# A nanobody against FlgA

The target was the flagellar basal body P-ring formation protein FlgA from Rhodobacterales.

Target sequence: MQRLVLLCLAAFLAAPPARAGTVVPARPIRGQSILTAGDLTLSDADTPGALSSIEEAVGKEAKVTLYTGRPILVNQIGEPALVERNQLVRMTYADGRLSITAEGRALDRAGVGEEVRVMNLTSRQVVTGQVTPRGGVMVAR

Starting nanobody, numbered sequentially along the chain: DVQLVESGGGLVQPGGSLRLSCAASESISGIIFLAWYRQGPGEQRELVAVINSGGLTDYADSVKGRFTISRDNAKNMVYLLMSNLRPEDTAVYYCNRKTTGPWGQGTQVTVSS

The two are predicted to dock like this:
Amino acid sequence: MQRLVLLCLAAFLAAPPARAGTVVPARPIRGQSILTAGDLTLSDADTPGALSSIEEAVGKEAKVTLYTGRPILVNQIGEPALVERNQLVRMTYADGRLSITAEGRALDRAGVGEEVRVMNLTSRQVVTGQVTPRGGVMVAR
Amino acid sequence: DVQLVESGGGLVQPGGSLRLSCAASESISGIIFLAWYRQGPGEQRELVAVINSGGLTDYADSVKGRFTISRDNAKNMVYLLMSNLRPEDTAVYYCNRKTTGPWGQGTQVTVSS
């Protein structure tokens, strides 16, 4: 009555990922454009830091121009911009117990969850923060 | 590479509550931003909550006032407390430090009567 139930258990933990292809552009992709499935294909190359899933790339923004046949690195794509350069944004600071807001001007183009430099419009100081889901900026410290 | 494993999903009635957990394979105290994402059937993955190393949080409008993100650096855990759940909160929930992956398996939350 010793069934091979143990074989089923091992498959859950050790399932290898699909064969690692590298995502490459099928044609040149301009910076700031949104990736579509038709822009992308798989190559047999295995490049460290390269994207391996077309599904994960579709809907992301090219952060730089991407060239046909060259591996797309994970850091060359990101979220579609939610904050544009020179856009007015709400900045939020924390001092552990208090939440303070101020107005700032974004100095970089950035999407949700990405880092952005912001100039505080009152103090004129430049700080780094993260773009929030609502289009504000959460200051790193 | 920090691996993040989601858990705590399940079936819950509308108006109910769930707490999701995200266990990290390494210390999270040096990770400045941690977040919860969700992906509903046929939808794009969306960021729903973010927390920084100083404890500052922000939320998508659709969940603000109902969801609370927290982090416990001593336990290497990130949590999402979900209250007053609605059918539209049905999704696979993921935690991550990056917007582009890699993504874990996620944890399914289903809100249905």

Nothing was tested at the bench, and all structures and binding effects described here are computed predictions.

## CDR2 and CDR3 contacts

The first mutant was D58Q in CDR2, where the aspartate hydrogen-bonded to target T132 and lay against T132 and P133. Predicted affinity fell, and the starting design remained the reference. The mutant could not be placed reliably on the target. Glutamine is longer and uncharged, so the reach of the aspartate, its charge near target R134, or both may have mattered.

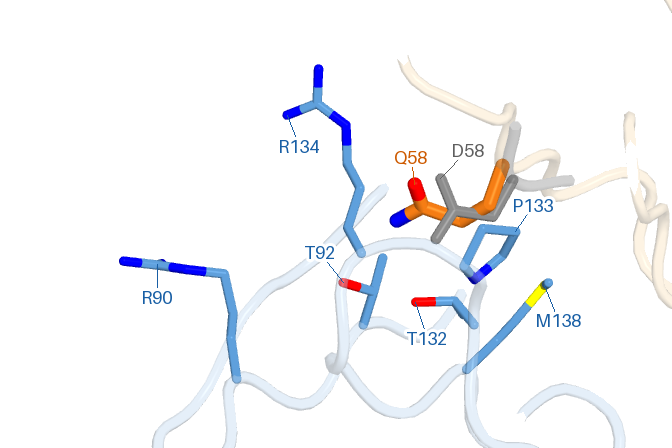
D58Q near target T132, P133 and R134, with the old side chain in gray, the new one in orange and target residues in blue. In every panel, a dashed line is a polar contact in that particular model; some don't hold up in repeat predictions, and the text doesn't count them.

In CDR3, T100S removed a methyl group from a threonine that only grazed target E56, V74, I77 and G78. The result was a large predicted gain, and this mutant became the reference. The serine made no lasting contact of its own. Elsewhere, binder F33 picked up target A140 and binder D58 picked up target R134, while binder T99 lost target E79. Losing the branched side chain may have let the nanobody settle differently, though the contacts hardly explain so large an effect.

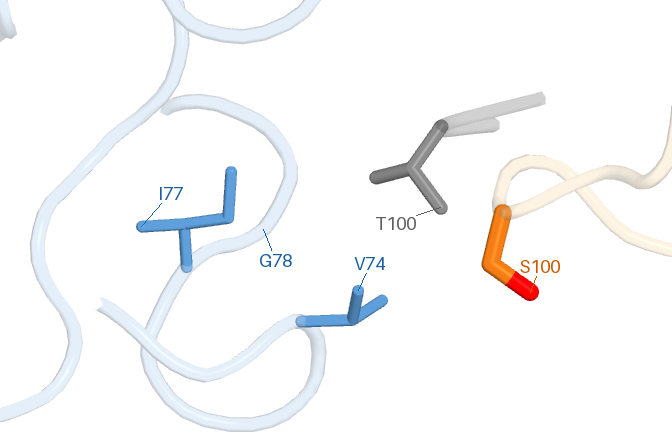
T100S beside target V74, I77 and G78.

## The surface around target M138 and T132

F33Y and S53N came together. In CDR1, F33 rested on target Q130, M138 and A140, while S53 in CDR2 just brushed target R141. The pair underperformed badly in silico and was dropped. No dependable binding mode emerged. An added hydroxyl might have been hard to accommodate where the ring met the target, but the asparagine could also have been responsible.

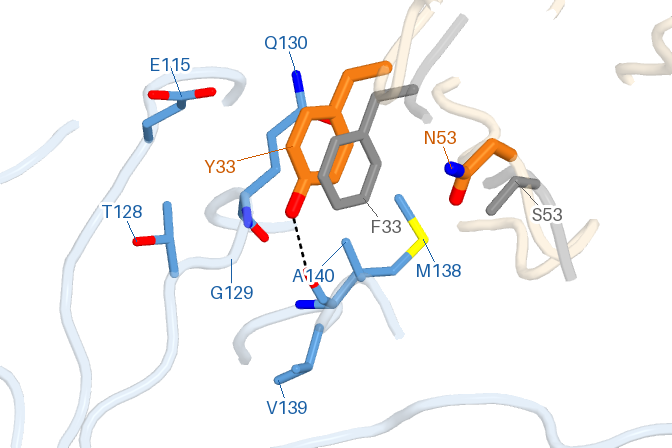
F33Y and S53N, with target Q130, M138, V139 and A140 among the surrounding residues.

The next mutant combined N52V and D58F, both in CDR2. N52 sat against target M138, and D58 hydrogen-bonded to target T132 while touching P133 and R134. This was predicted to be severely damaging, so the reference stood. The position of the nanobody became uncertain. Two polar side chains had turned hydrophobic, and phenylalanine could not reproduce the bond to T132, although the two effects could not be separated.

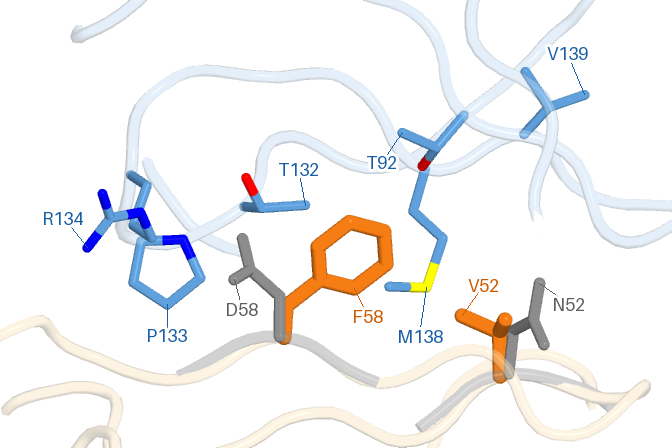
N52V and D58F laid onto the earlier pose, near target T132, P133, R134 and M138.

T57L was then paired with D58N. Binder T57 had only marginal contact with target M138, and D58 still held target T132, P133 and R134. A large predicted loss followed, and neither swap was kept. There was no trustworthy complex to inspect. Asparagine keeps roughly the shape of aspartate, which hinted that the charge counted, but the bulkier leucine next door clouded that inference.

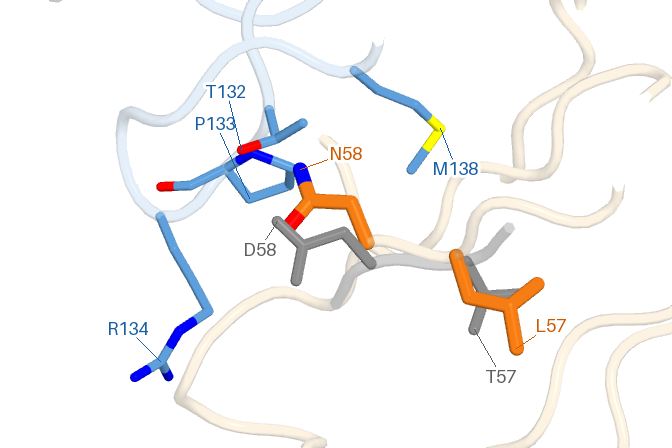
T57L and D58N laid onto the earlier pose, beside target T132, P133, R134 and M138.

Another double mutant carried I32N in CDR1 and G54E in CDR2. The isoleucine leaned on target A140, and the glycine scarcely reached target A94 and R141. It outperformed the reference in silico and replaced it. E54 now lay against A94 and hydrogen-bonded to the backbone of R141, whereas N32 only skimmed target Q130 and A140.

Other binder residues shifted too. F33 traded target M138 and A140 for G113, N52 lost target M138, V50 reached target P133, and D58 bonded to the backbone of target R134. The new contacts of the glutamate offered a plausible explanation, but neither swap was tried alone.

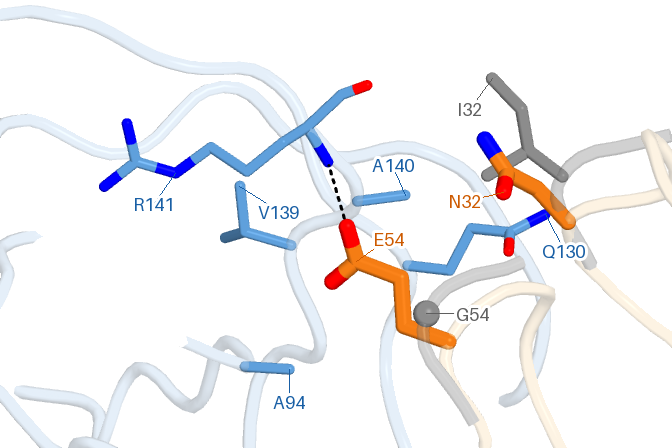
I32N and G54E with target A94, Q130, A140 and R141.

## CDR3 against target E79 and G113

T99K put a long, positively charged side chain in place of a threonine that by now touched both target E79 and G113. Predicted affinity dropped sharply, and the swap was discarded. The lysine did form a salt bridge with E79, but it also came close to target K60 and no longer touched G113. In the framework, binder R45 lost its salt bridge to target E56. Binder F33 and N52 regained target M138, yet repulsion from K60 and the broken framework pairing probably outweighed what was added.

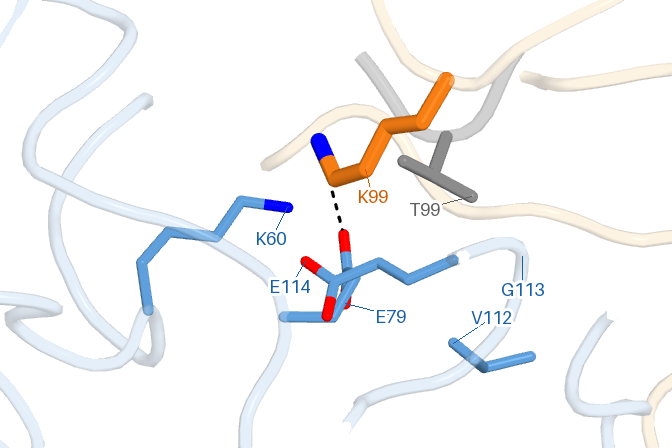
T99K among target K60, E79, V112, G113 and E114.

At the same position, T99P replaced the threonine lying against target E79 and G113 with a small ring. This was predicted to be advantageous and became the new reference. Proline kept both contacts. Binder F33 returned to target M138 and A140 and left G113, binder N52 recovered M138, and binder V50 drew away from target P133 and M138. A compact, uncharged residue seemed to suit this spot, and proline may also have steadied the loop by restricting its backbone.

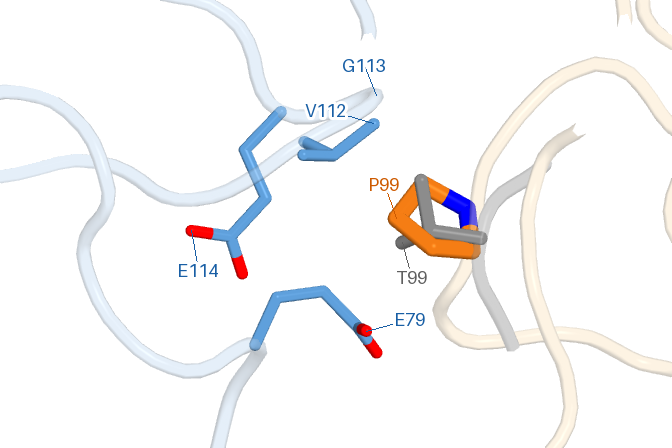
T99P next to target E79, V112, G113 and E114.

## CDR1 and CDR2 along the target's C-terminal end

F33E exchanged the aromatic ring covering target Q130, M138, V139 and A140 for a carboxylate. The predicted loss was large, and phenylalanine stayed. The mutant found no well-defined place on the target. Most likely it had given up a broad nonpolar contact and left a charge facing a largely hydrophobic patch, with no partner to repay the cost of shedding water.

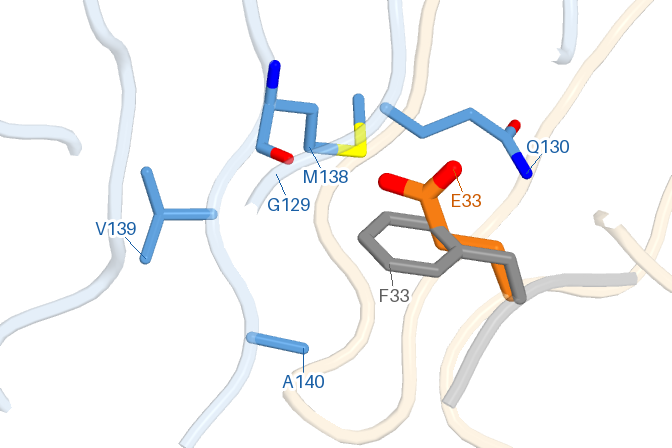
F33E laid onto the earlier pose, facing target Q130, M138, V139 and A140.

L56W enlarged a CDR2 leucine that nestled against target T92, Y93, A94 and M138. It fell far short of the reference in silico and was not carried forward. Tryptophan still reached T92, A94 and M138 but missed Y93, and binder N52 lost its hydrogen bond to the backbone of target V139. The indole was probably too bulky to let CDR2 sit as closely as before.

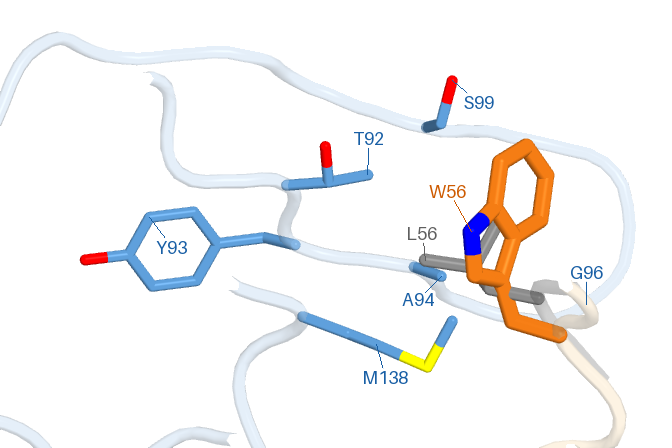
L56W against target T92, Y93, A94 and M138.

D58K and Y59S were made together in CDR2. In this reference D58 hydrogen-bonded to target T132 and formed a salt bridge with R134, while Y59 lay at the fringe of target P133 and R134. Predicted affinity fell steeply, leaving the reference unchanged. No convincing complex was obtained. Turning an acid into a base beside an arginine would be expected to replace attraction with repulsion, though a contribution from the serine could not be excluded.

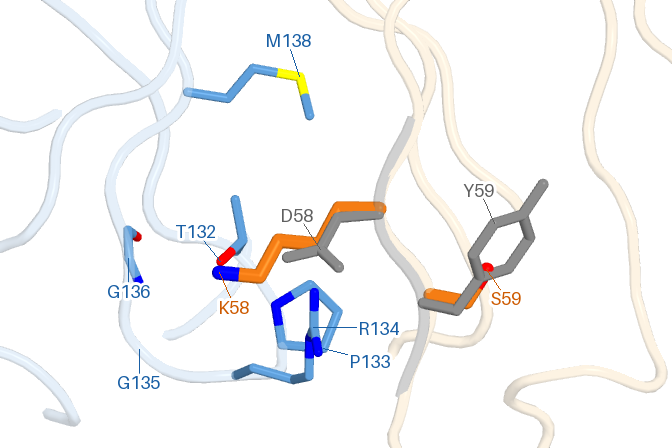
D58K and Y59S laid onto the earlier pose, near target T132, P133 and R134.

In CDR1, N32R lengthened a side chain that by then rested on target A140. The swap brought a predicted gain and was adopted into the reference. Arginine kept the A140 contact, formed a salt bridge with target E115, and hydrogen-bonded to the backbone of target T128 and A140. Binder E54 lost its contact with target R141. The long side chain and its several hydrogen-bond donors apparently reached partners that asparagine could not.

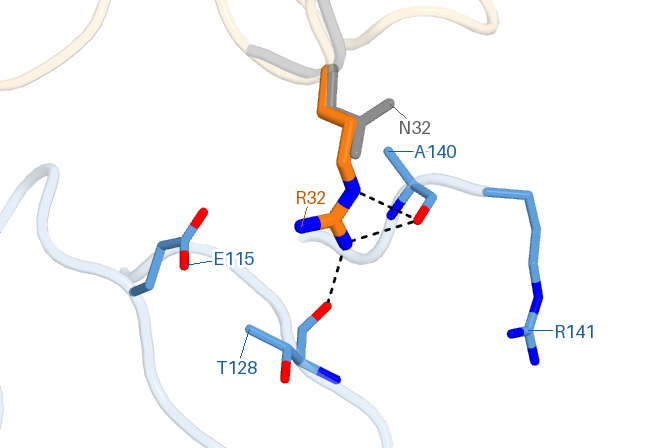
N32R with target E115, T128, A140 and R141.

## CDR2 beside the target's P133–R134 loop

Y59T shortened the binder tyrosine that made only glancing contact with target P133 and R134. The swap was predicted to be tolerated, with no real change, and the reference was retained. T59 hydrogen-bonded to R134 through its own backbone. Such a bond needs no particular side chain, and it brought no evident benefit here.

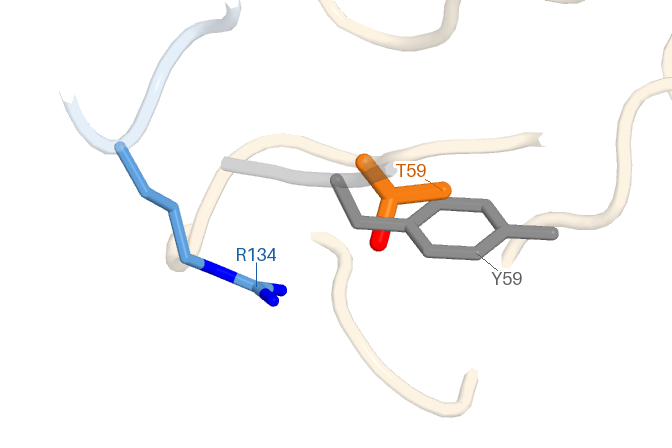
Y59T beside target R134.

Y59N put an amide in place of the same tyrosine at the margin of target P133 and R134. Predicted affinity was essentially unchanged, so tyrosine was kept. The asparagine touched those two residues just as lightly. Together with the threonine result, this suggested that the side chain at 59 contributed little to the interface.

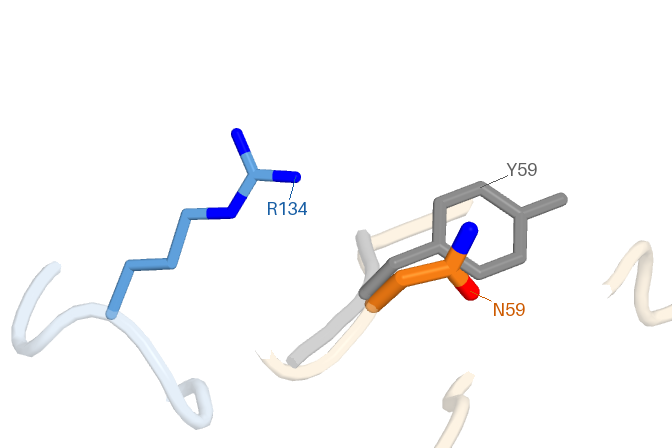
Y59N beside target R134.

N52V was also combined with D58A. Binder N52 lay against target M138 and A140 and hydrogen-bonded to the backbone of V139, while D58 held its hydrogen bond to target T132. The combination was predicted to be highly damaging and was set aside. The model could not settle on a bound position. Neither new side chain could hydrogen-bond, so two polar anchors had probably gone at once. N52V was never tried alone, and its share of the loss remained unknown.

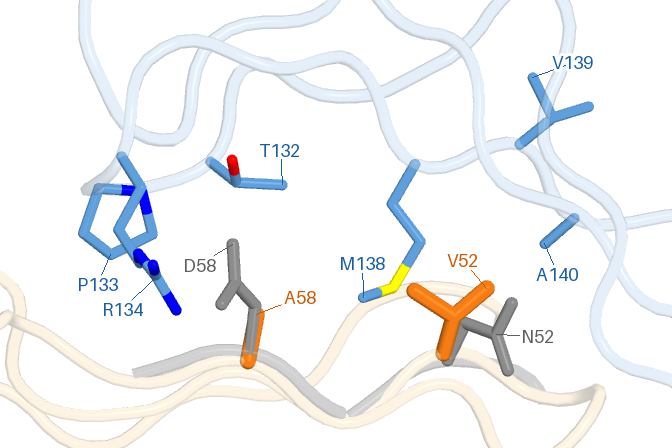
N52V and D58A laid onto the earlier pose, near target T132, M138, V139 and A140.

## The resulting design

The best design was the reference carrying I32R (by way of asparagine), G54E, T99P and T100S. It far outperformed the starting nanobody in silico, and its interface was modelled with confidence.

Final sequence: DVQLVESGGGLVQPGGSLRLSCAASESISGIRFLAWYRQGPGEQRELVAVINSEGLTDYADSVKGRFTISRDNAKNMVYLLMSNLRPEDTAVYYCNRKPSGPWGQGTQVTVSS

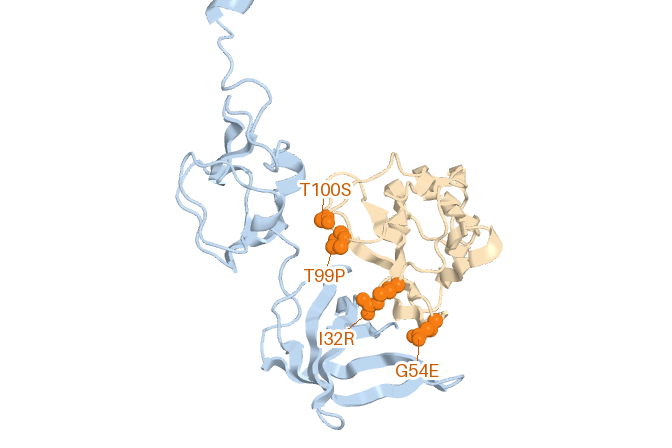
The final complex, with the target in pale blue, the binder in pale orange and the side chains that differ from the start as orange spheres.

## What FlgA wants from a binder

The predictions favored nonpolar side chains of fitting size around target M138. Binder F33 covered target G129, Q130 and M138 through A140, and binder L56 met target T92 through A94 as well as M138. Polar residues surrounded this core. The predictions favored arginine at binder position 32, reaching target E115 and nearby backbone, and aspartate at 58, bonding to target T132. Every mutant lacking that aspartate underperformed, although only D58Q isolated the position. Binder N52, bonded to the backbone of target V139, and E54, against target A94, belonged to the favored design without having been tested singly.

In CDR3, compact and uncharged residues did best in silico, with proline at 99 against target E79 and G113 and serine at 100. The framework supplied contacts that were never varied: binder R45 paired with target E56, binder D61 with target R134, and binder L47 lay on target V112 and P133. Binder K64 also touched R134 despite their like charges.

The predictions argued against an acid at binder position 33, an indole at 56, a lysine at 99 near target K60, and giving up the aspartate at 58. Position 59 accepted small polar replacements but offered no predicted advantage.